The target is a cyanobacterial NAD(P)-dependent oxidoreductase of the short-chain dehydrogenase/reductase (SDR) family, possibly just part of the full protein. The site is a largely hydrophobic set of β-strands with their neighboring helices and loops.

Target sequence: MRADVTDQAVMELVAQQVEEKLGSIYGIVANAGITRDNFFPKLTTADWDAVIDTNLKGVYNTLMPIIPKMYEGRSGSIVCISSISGEKGNIGQTNYAASKAAIIGFTKSLAQEAARYEVRVNAVAPGFIDTEMLNPIPEKYIP

Starting minibinder, 90 residues: SSSRRRVEIEDNGTKIKVEGDEDDPNTITVTVNDKVTLTIRYEDNDLKVEVEQKDKEDPFPFVDGLFPGVSWTLLIIVKDGKMKVVVVTV

Predicted complex (target, then binder):
Amino acid sequence: MRADVTDQAVMELVAQQVEEKLGSIYGIVANAGITRDNFFPKLTTADWDAVIDTNLKGVYNTLMPIIPKMYEGRSGSIVCISSISGEKGNIGQTNYAASKAAIIGFTKSLAQEAARYEVRVNAVAPGFIDTEMLNPIPEKYIP
Amino acid sequence: SSSRRRVEIEDNGTKIKVEGDEDDPNTITVTVNDKVTLTIRYEDNDLKVEVEQKDKEDPFPFVDGLFPGVSWTLLIIVKDGKMKVVVVTV
């Protein structure tokens, strides 16, 4: 399926269609990850907004129509894809790094809320593994 | 067992390949630009995610090597202990 994660109404429709055709959504792996790299003084507002709206708001739009149903069913697993750039930064990626760092904080807060409903929420950062409570990640990717 | 074993997407010079495992219907791999592989397994009533990166050196400047510039989401349904996956792209 093709859908714009920045369009909340479209993401609601996608969730509804999947549930009607296939059944309850158990899991989500969310990778909203566009880049619009530039040195900070040259970064346009449009490139800033595009990255934030896609990488952060897009995750919100993806999860919002589904999570209440996971809570109701007391079952689910959510994995958000972060990035090492969100933890360490990278030259030319102030927008991308900000969006991916925000995913880490978002995931931690949501995991605390979701635990009482038996719904698991984790972040995975490539090159660094951070799903300690729910999934083993091969230590060969941790220096 | 499934006729939906492979989905390939190319957008803005980024290639994403989502493949089912021939021997395990509860394993999906996502490969980005033939460099980074994400393995997702439904096992023990949980999702387990493994990341393998072929090039452990720094990626190109200004680009994260794992998921450069392409958004995708997997929606996972489990029915009768079997995983079904819908790929959603931007």
């Amino acid at each position: 399926m093709r859908a714009d994660v920045t369009d909340q109404a479209v993401m609601e429709l996608v969730a509804q269609q999947v549930e009607e055709k296939l059944g309850s959504i158990y899991g989500i792996v969310a990778n909203a990850g566009i880049t619009r790299d530039n040195f900070f003084p040259k970064l346009t507002t449009a490139d800033w907004d595009a990255v934030i709206d896609t990488n952060l708001k897009g995750v919100y739009n993806t999860l919002m129509p589904i999570i209440p149903k996971m809570y109701e069913g007391r079952s689910g697993s959510i994995v958000c894809i972060s990035s090492i750039s969100g933890e360490k930064g990278n030259i030319g990626q102030t927008n991308y790094a900000a969006s991916k760092a925000a995913i880490i904080g978002f995931t931690k807060s949501l995991a605390q809320e979701a635990a009482r409903y038996e719904v698991r929420v984790n972040a995975v950062a490539p090159g660094f593994i951070d799903t300690e409570m729910l999934n083993p990640i091969p230590e060969k990717y941790i220096p | 067992s499934s006729s939906r074993r492979r989905v390939e997407i190319e957008d803005n010079g980024t290639k994403i390949k989502v493949e089912g495992d021939e021997d395990d219907p509860n394993t999906i791999t996502v490969t980005v630009n033939d460099k980074v592989t994400l393995t997702i397994r439904y096992e023990d009533n949980d999702l387990k995610v493994e990341v393998e990166q072929k090039d452990k050196e720094d990626p190109f400047p200004f680009v994260d090597g794992l998921f450069p510039g392409v958004s995708w989401t997997l929606l996972i349904i489990v029915k009768d202990g079997k995983m079904k996956v819908v790929v959603v792209t931007v």

All structures and binding effects here are computed, not measured.

The starting binder pairs backbone to backbone with the target in two places: binder Trp72, Leu74 and Ile76 run along target Tyr26 to Asn31, and binder Val87 and Thr89 follow the target's N-terminus. Each candidate mutates the working design, meaning the best binder so far, and is compared with it.

## Candidate 1: Ile77→Lys/Thr89→Val

Ile77 rests against target Val18, Leu22 and Gly23, while Thr89 pairs with the backbone of target Met1 and Ala3. Carrying these mutations, the design is probably a weaker binder.

Val89 keeps the pairing, but Lys77 touches only target Leu22. Reduced hydrophobic cover on that helix is a plausible cause, though neither mutation is tested alone.

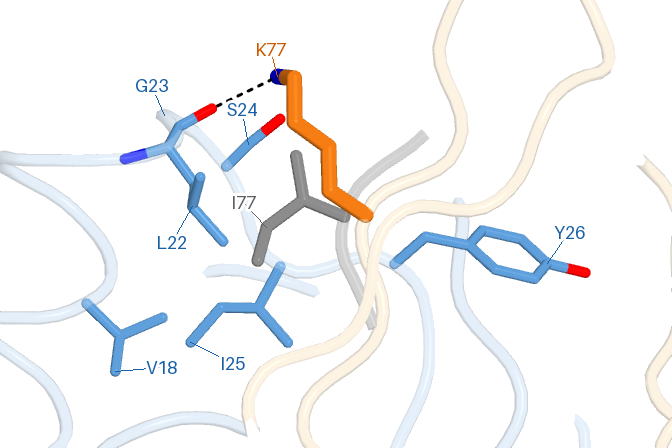
Ile77→Lys, with the old side chain gray, the new one orange, and target residues including Val18 and Leu22 blue. Throughout, dashed lines are the polar contacts of just the one model drawn; the text counts only contacts that most of the models share.

## Candidate 2: Lys48→Arg/Asp64→Ile/Val70→Asp/Ser71→Arg

Lys48 touches target Asn135, and Asp64, Val70 and Ser71 hydrogen-bond to target Ser83, Asn31 and Gly33, respectively. Introducing all four mutations is predicted to lower binding sharply.

No reliable bound structure emerges. Placing two new charges in a loop so close to the target's backbone may be too disruptive.

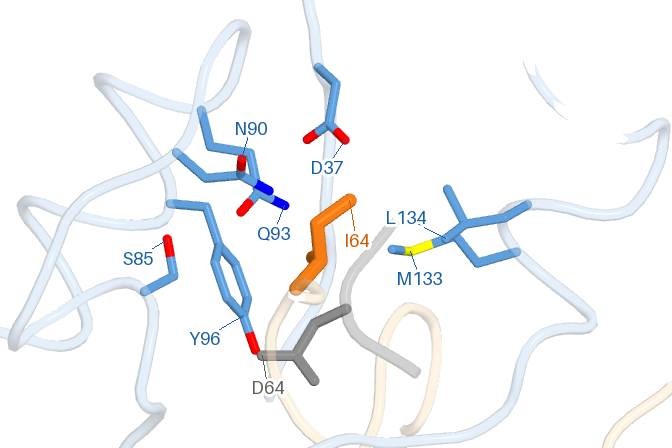
Asp64→Ile near target Asn90, Gln93 and Tyr96.

## Candidate 3: Glu52→Met/Leu66→Phe

Glu52 has no lasting partner on the target, and Leu66 leans on target Pro126. The computed outcome is a complex of about the same stability.

The binder shifts, and neither new side chain settles against the target, suggesting that the leucine contact is dispensable. The starting design stays.

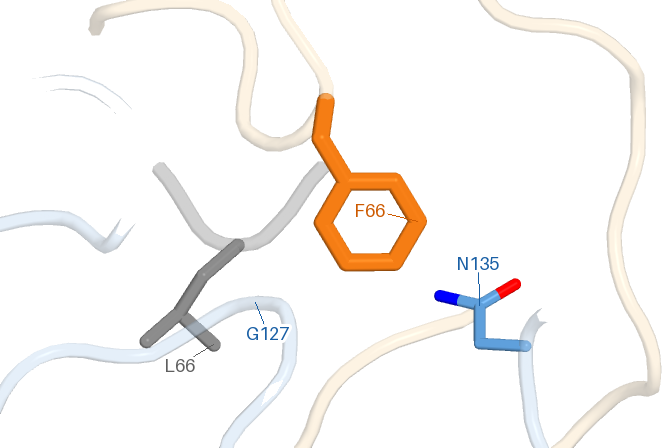
Leu66→Phe near target Gly127 and Asn135, with the old binder overlaid on the new pose.

## Candidate 4: Asp11→Arg/Leu75→Arg

Asp11 makes no consistent contact, whereas Leu75 sits against target Ile28. With both arginines, the design probably binds far more weakly.

The binder cannot be placed with confidence. Position 75 faces a hydrophobic patch, where burying a charge would likely be costly.

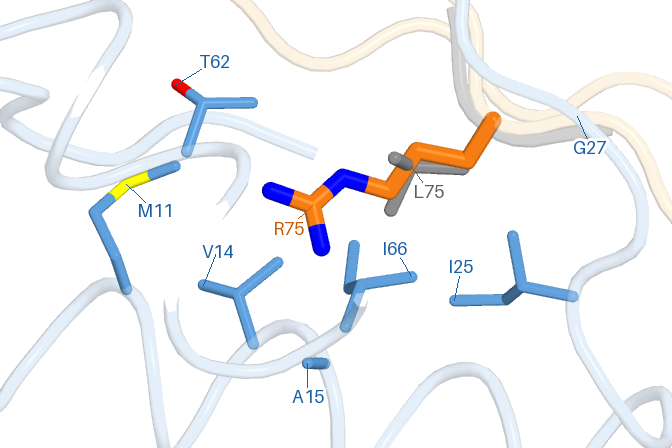
Leu75→Arg among target Val14, Ile25, Thr62 and Ile66.

## Candidate 5: Glu50→Tyr/Leu74→Ala

Glu50 has no regular target contact. Leu74 meets target Val29 through both backbone and side chain. These mutations are expected to lower binding.

Tyr50 reaches target Pro138, and Ala74 keeps only the backbone bond. Trimming the leucine may leave the paired strands poorly filled.

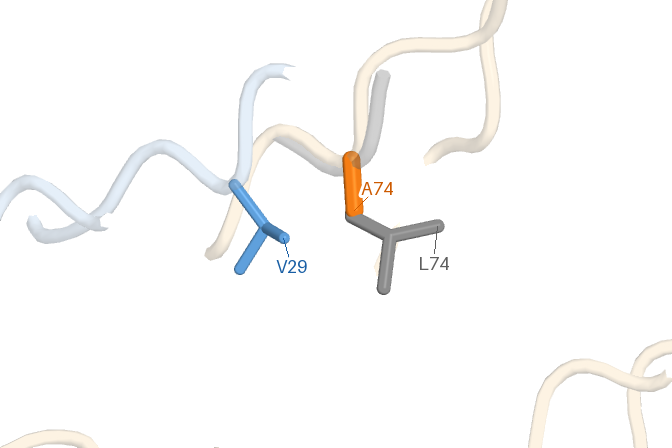
Leu74→Ala beside target Val29.

## Candidate 6: Ser71→Arg/Thr89→Ser

Ser71 touches target Ala32 and hydrogen-bonds to the backbone of target Gly33. Thr89 pairs with target Met1 and Ala3. The modelled outcome is a less stable complex.

Ser89 preserves the pairing, while Arg71 forms a salt bridge with target Asp4 and contacts target Val5, Ile34 and Thr54. Those gains may not repay losing the serine's hydrogen bond, or threonine's stronger preference for a strand.

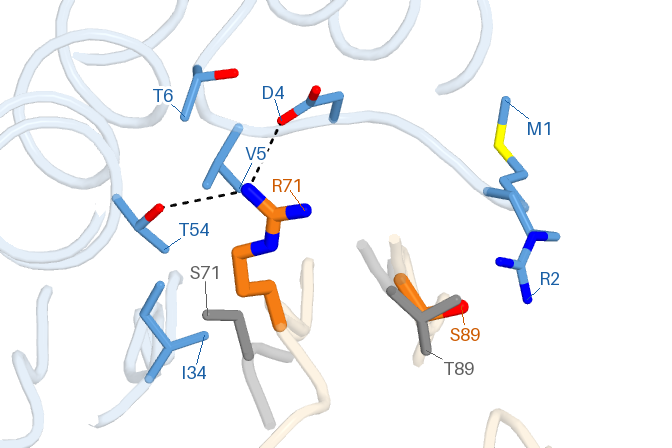
Ser71→Arg/Thr89→Ser with target Met1, Asp4, Val5, Ile34 and Thr54.

## Candidate 7: Asp64→Tyr/Ile77→Tyr

Asp64 hydrogen-bonds to target Ser83, and Ile77 covers target Val18, Leu22 and Gly23. Carrying two tyrosines here, the binder is predicted to be much weaker.

There is no trustworthy complex to inspect. Either ring could be too bulky for its position.

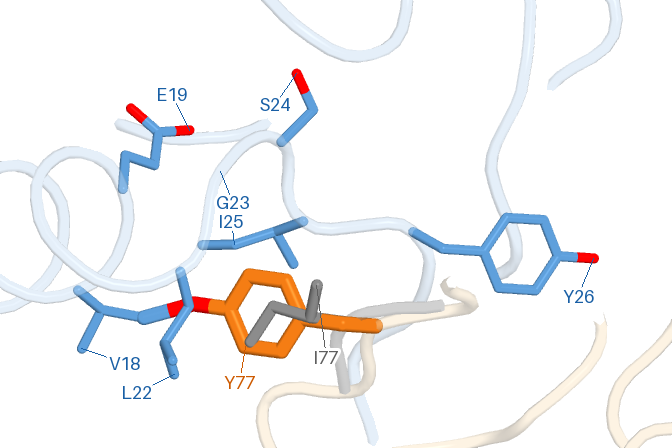
Ile77→Tyr beside target Val18, Leu22 and Ile25.

## Candidate 8: Leu47→Phe/Val90→Met

Leu47 lies against target Tyr26 and Ser77, and Val90 against target Val5. Introducing the larger residues lowers predicted binding.

Phe47 adds target Gly27, Met90 moves to target Asp4 and Thr54, and binder Asn45 loses its backbone hydrogen bond with target Tyr26. The extra bulk may disturb the local fit.

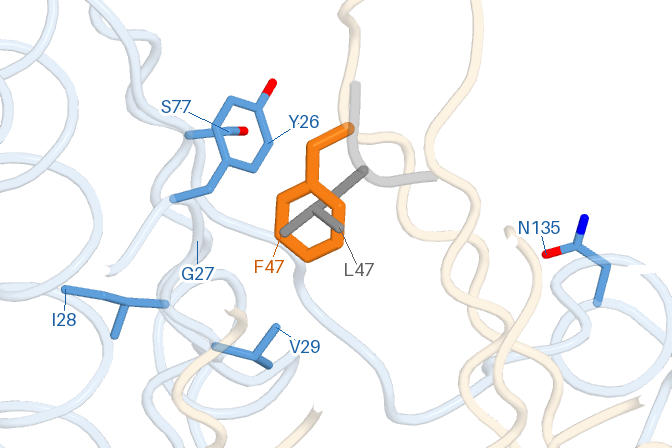
Leu47→Phe near target Tyr26, Gly27 and Ser77.

## Candidate 9: Gly20→Leu/Tyr42→Arg

Gly20 has no stable target contact, while Tyr42 rests on target Tyr26. The predicted outcome is a more stable complex, and this becomes the working design.

Arg42 still lies on target Tyr26, and Leu20 stays off the interface. Binder Leu47 gains a backbone hydrogen bond with target Ser77, and binder Ile77 and Val88 pick up target Ile25 and Ala3, respectively. Replacing a flexible glycine could steady the binder's sheet, but the two effects cannot be separated.

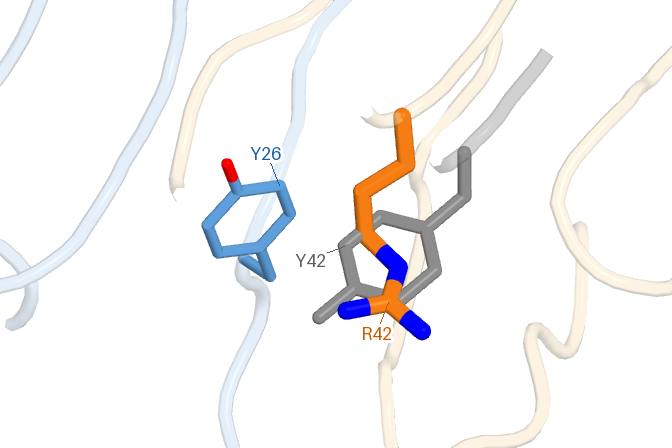
Tyr42→Arg beside target Tyr26.

## Candidate 10: Ile40→Met/Phe60→Tyr

Ile40 contacts target Val29, and Phe60 has no persistent partner. With this pair, the design is probably a weaker binder.

Met40 retains its contact, Tyr60 grazes target Ile84, and binder Asp46 loses a hydrogen bond to target Ser77. Flexible methionine may support this region less well than β-branched isoleucine.

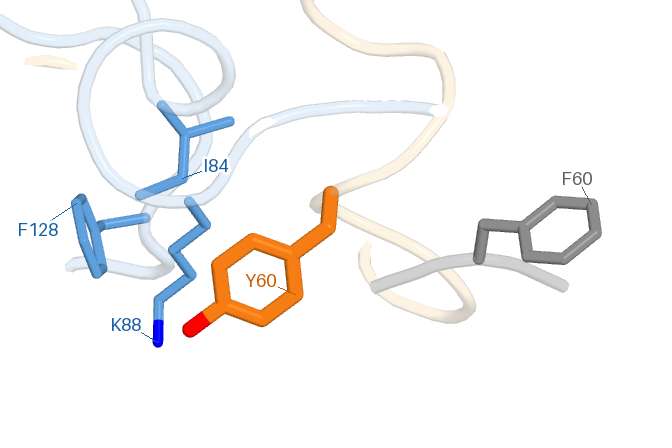
Phe60→Tyr near target Ile84, Lys88 and Phe128, with the old binder overlaid on the new pose.

## Candidate 11: Asp46→Asn/Ile76→Leu/Val88→Leu

Asp46 forms a salt bridge with target Arg120 and hydrogen bonds with target Ser77 and Tyr26. Ile76 pairs with target Tyr26 and Gly27, and Val88 touches target Ala3. Introducing these mutations is expected to reduce binding.

Leu76 keeps its contacts, and Leu88 reaches target Met1 and Val14. Neutral Asn46 loses the salt bridge and the bond to target Ser77, which seems the likeliest cost.

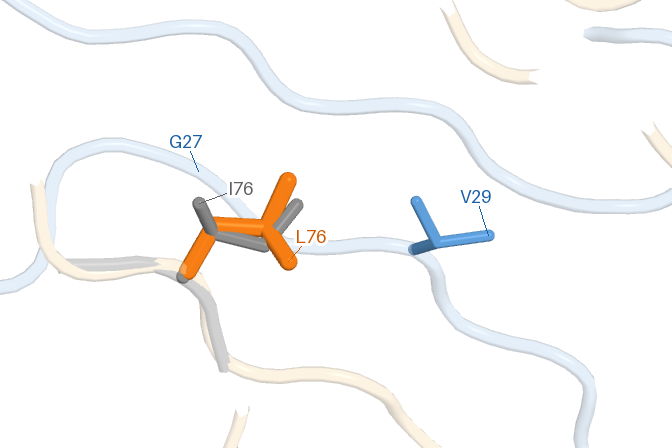
Ile76→Leu beside target Gly27 and Val29.

## Candidate 12: Arg42→Trp/Asp46→Lys/Leu47→Val/Phe67→Ile

Together, Arg42, Asp46 and Leu47 engage target Tyr26, Ser77 and Arg120, while Phe67 touches target Asn31. The computed result is a destabilized complex.

The binder moves, bringing Lys46 to target Glu132 and Val47 to target Val79 and Asn122. Trp42 and Ile67 make little or no contact. Reversing the charge opposite target Arg120 plausibly contributes.

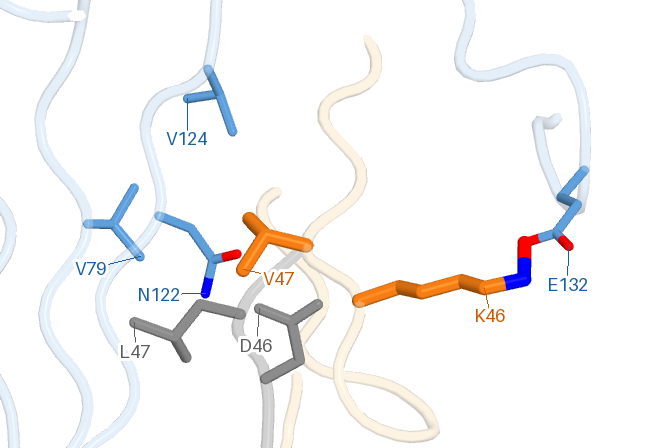
Asp46→Lys/Leu47→Val near target Val79, Asn122 and Glu132, with the old binder overlaid on the new pose.

## Candidate 13: Val51→Ile/Phe60→Pro/Val70→Ser/Val87→Leu

Val51 contacts target Pro126 and Ile129, Phe60 has no fixed partner, Val70 brushes target Asn31 and Gly33, and Val87 pairs with target Met1. Carrying all four mutations, the binder is probably stronger, and they enter the working design.

Ile51 lies against target Val124 and Pro126, Ser70 makes only light contact, and Leu87 keeps the pairing. Binder Trp72 and Leu74 actually lose packing against target Val29, so contacts do not readily explain the gain. Pro60, still off the target, might stiffen its loop.

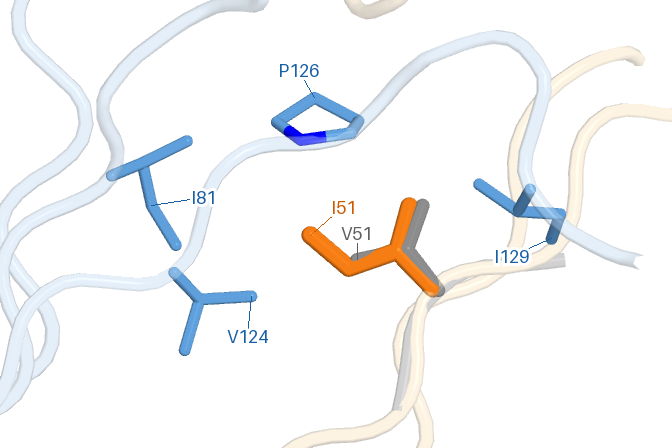
Val51→Ile among target Ile81, Val124, Pro126 and Ile129.

## Candidate 14: Leu75→Phe/Ile77→Ser/Thr89→Val

Leu75 touches target Ile28, Ile77 spans target Val18 and Leu22 through Ile25, and Thr89 pairs with target Met1 and Ala3. Introducing this trio raises predicted binding, so it is carried forward.

Phe75 fills a pocket made by target Val18, Ile25, Ile28, Thr62 and Ile66. Binder Ser77 hydrogen-bonds to the backbone of target Leu22, and Val89 keeps the pairing. The ring probably takes over hydrophobic cover from position 77, compensation that candidate 1 lacks.

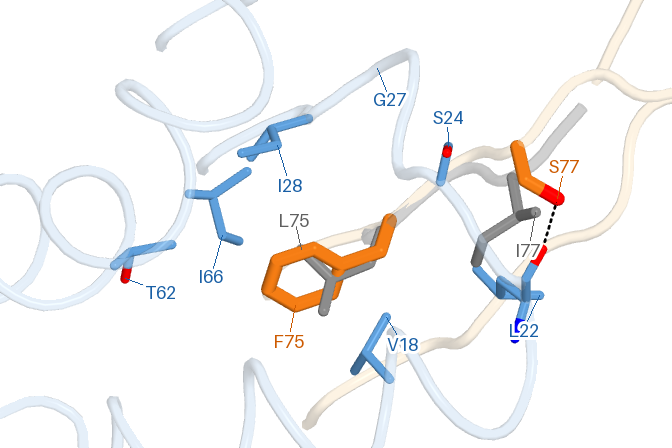
Leu75→Phe/Ile77→Ser with target Val18, Leu22, Ile28, Thr62 and Ile66.

## Candidate 15: Leu47→Arg/Pro68→Val/Leu87→Lys

Leu47 sits on target Tyr26 and Ser77, Pro68 has no sustained contact, and Leu87 pairs with target Met1. The modelled outcome is a greatly destabilized complex.

The binder shifts, all three new residues merely skim the target, and binder Glu10 and Asp11 let go of target Arg2. A long, charged side chain probably cannot occupy the snug space at 47.

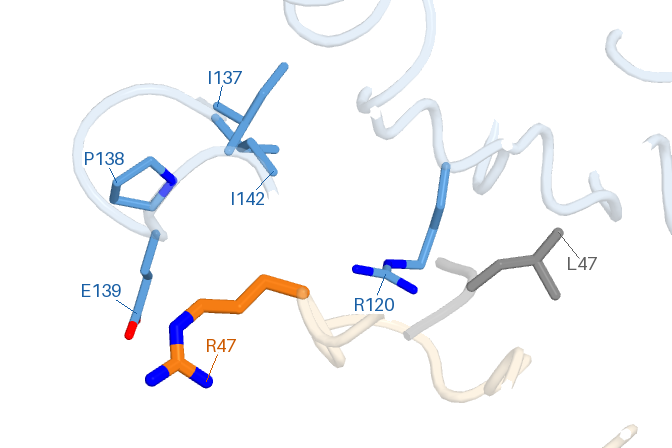
Leu47→Arg near target Arg120 and Pro138, with the old binder overlaid on the new pose.

## Candidate 16: Arg42→His/Thr73→Val

Arg42 rests on target Tyr26, and Thr73 lightly contacts target Ile28 through Asn31, plus target Thr62. With these mutations, the design probably binds about as well as before, and they are not kept.

His42 maintains the tyrosine contact, suggesting that arginine is not essential. Val73 settles against target Thr62, perhaps offset by binder Ser77 losing its hydrogen bond.

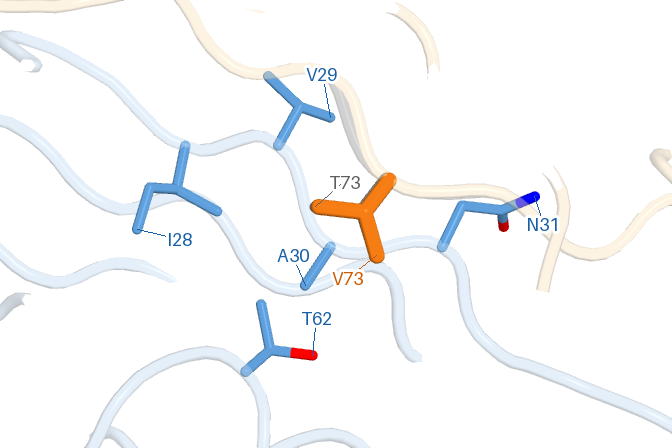
Thr73→Val beside target Ile28, Ala30 and Thr62.

## Candidate 17: Glu10→Asp/Ile51→Ala/Leu74→Arg

Glu10 has a backbone hydrogen bond with target Arg2, Ile51 touches target Pro126, and Leu74 pairs with target Val29. Introducing these mutations is predicted to weaken binding severely.

No dependable arrangement is found. Arg74 likely puts charge into the hydrophobic strand junction, while Ala51 would offer less packing.

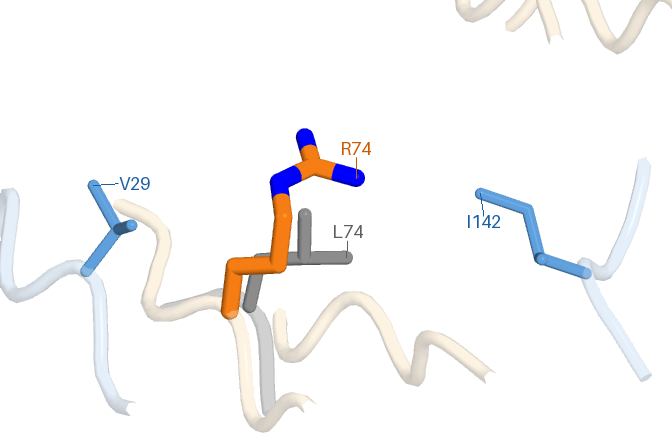
Leu74→Arg near target Val29 and Ile142.

## Candidate 18: Leu47→Ser/Glu50→Asn

Leu47 nestles against target Tyr26 and Ser77, whereas Glu50 only just reaches target Ile129. The computed outcome is a far less stable complex.

Neither new residue holds a contact, and the binder repositions, losing interactions with target Arg2 and Val29. Since Glu50 is peripheral, removing the leucine is the more likely cause.

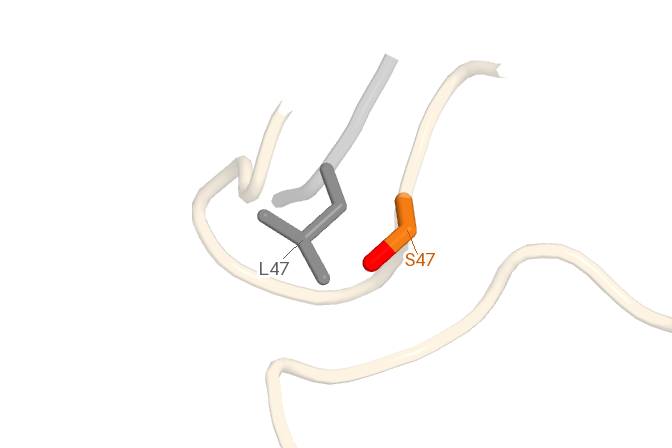
Leu47→Ser, with the old binder overlaid on the new pose and no target residue near enough to draw.

## Candidate 19: Glu10→Ser/Asn45→Thr/Phe67→Ile

Glu10 and Asn45 hydrogen-bond with target Arg2 and Glu118, respectively, and Phe67 lies on target Asn31. Carrying these mutations, the binder is predicted to be about as strong as the working design, which stays.

Ser10 keeps the backbone bond, Thr45 makes one with target Tyr26 instead, and Ile67 only grazes target Asn31. These positions appear fairly tolerant.

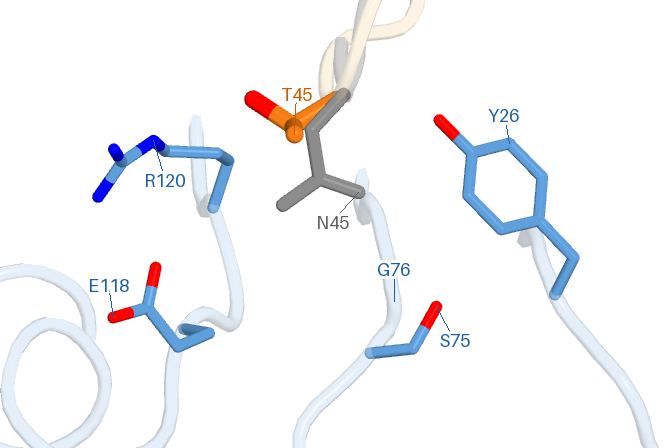
Asn45→Thr near target Tyr26, Glu118 and Arg120.

## The final design and what the target wants

The best design is candidate 14, predicted to bind far better than the start. It combines Gly20→Leu/Tyr42→Arg, Val51→Ile/Phe60→Pro/Val70→Ser/Val87→Leu and Leu75→Phe/Ile77→Ser/Thr89→Val.

Final sequence: SSSRRRVEIEDNGTKIKVELDEDDPNTITVTVNDKVTLTIRREDNDLKVEIEQKDKEDPPPFVDGLFPGSSWTLFISVKDGKMKVVLVVV

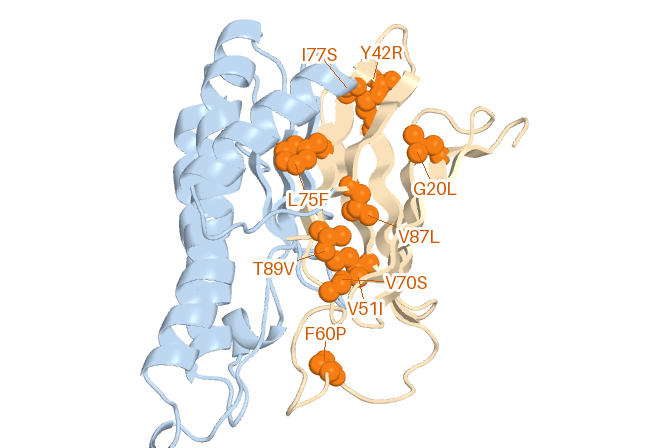
The final complex, with the target pale blue, the binder pale orange and side chains that differ from the start as orange spheres.

The predictions favor a binder that extends the target's sheet, with binder positions 72, 74 and 76 paired along target Tyr26 to Asn31, and 87 and 89 along target Met1 to Ala3. Because mutations always come in groups, individual side-chain preferences are inferences. The favored set is largely hydrophobic: leucine at 74, isoleucine at 51 by target Pro126, and phenylalanine at 75 in the pocket around target Ile28, accompanied by a small serine at 77.

Near target Tyr26, Ser77 and Arg120, the predictions favor aspartate at binder position 46 for its salt bridge and leucine at 47 for its fit. Every candidate replacing either fares worse. Binder positions 10, 42, 45, 66, 67 and 73 allow some variation. The changes to avoid appear to be arginine at 47, 71, 74 or 75, smaller side chains at 47 or 74, lysine or tyrosine at 77, and loss of the negative charge at 46.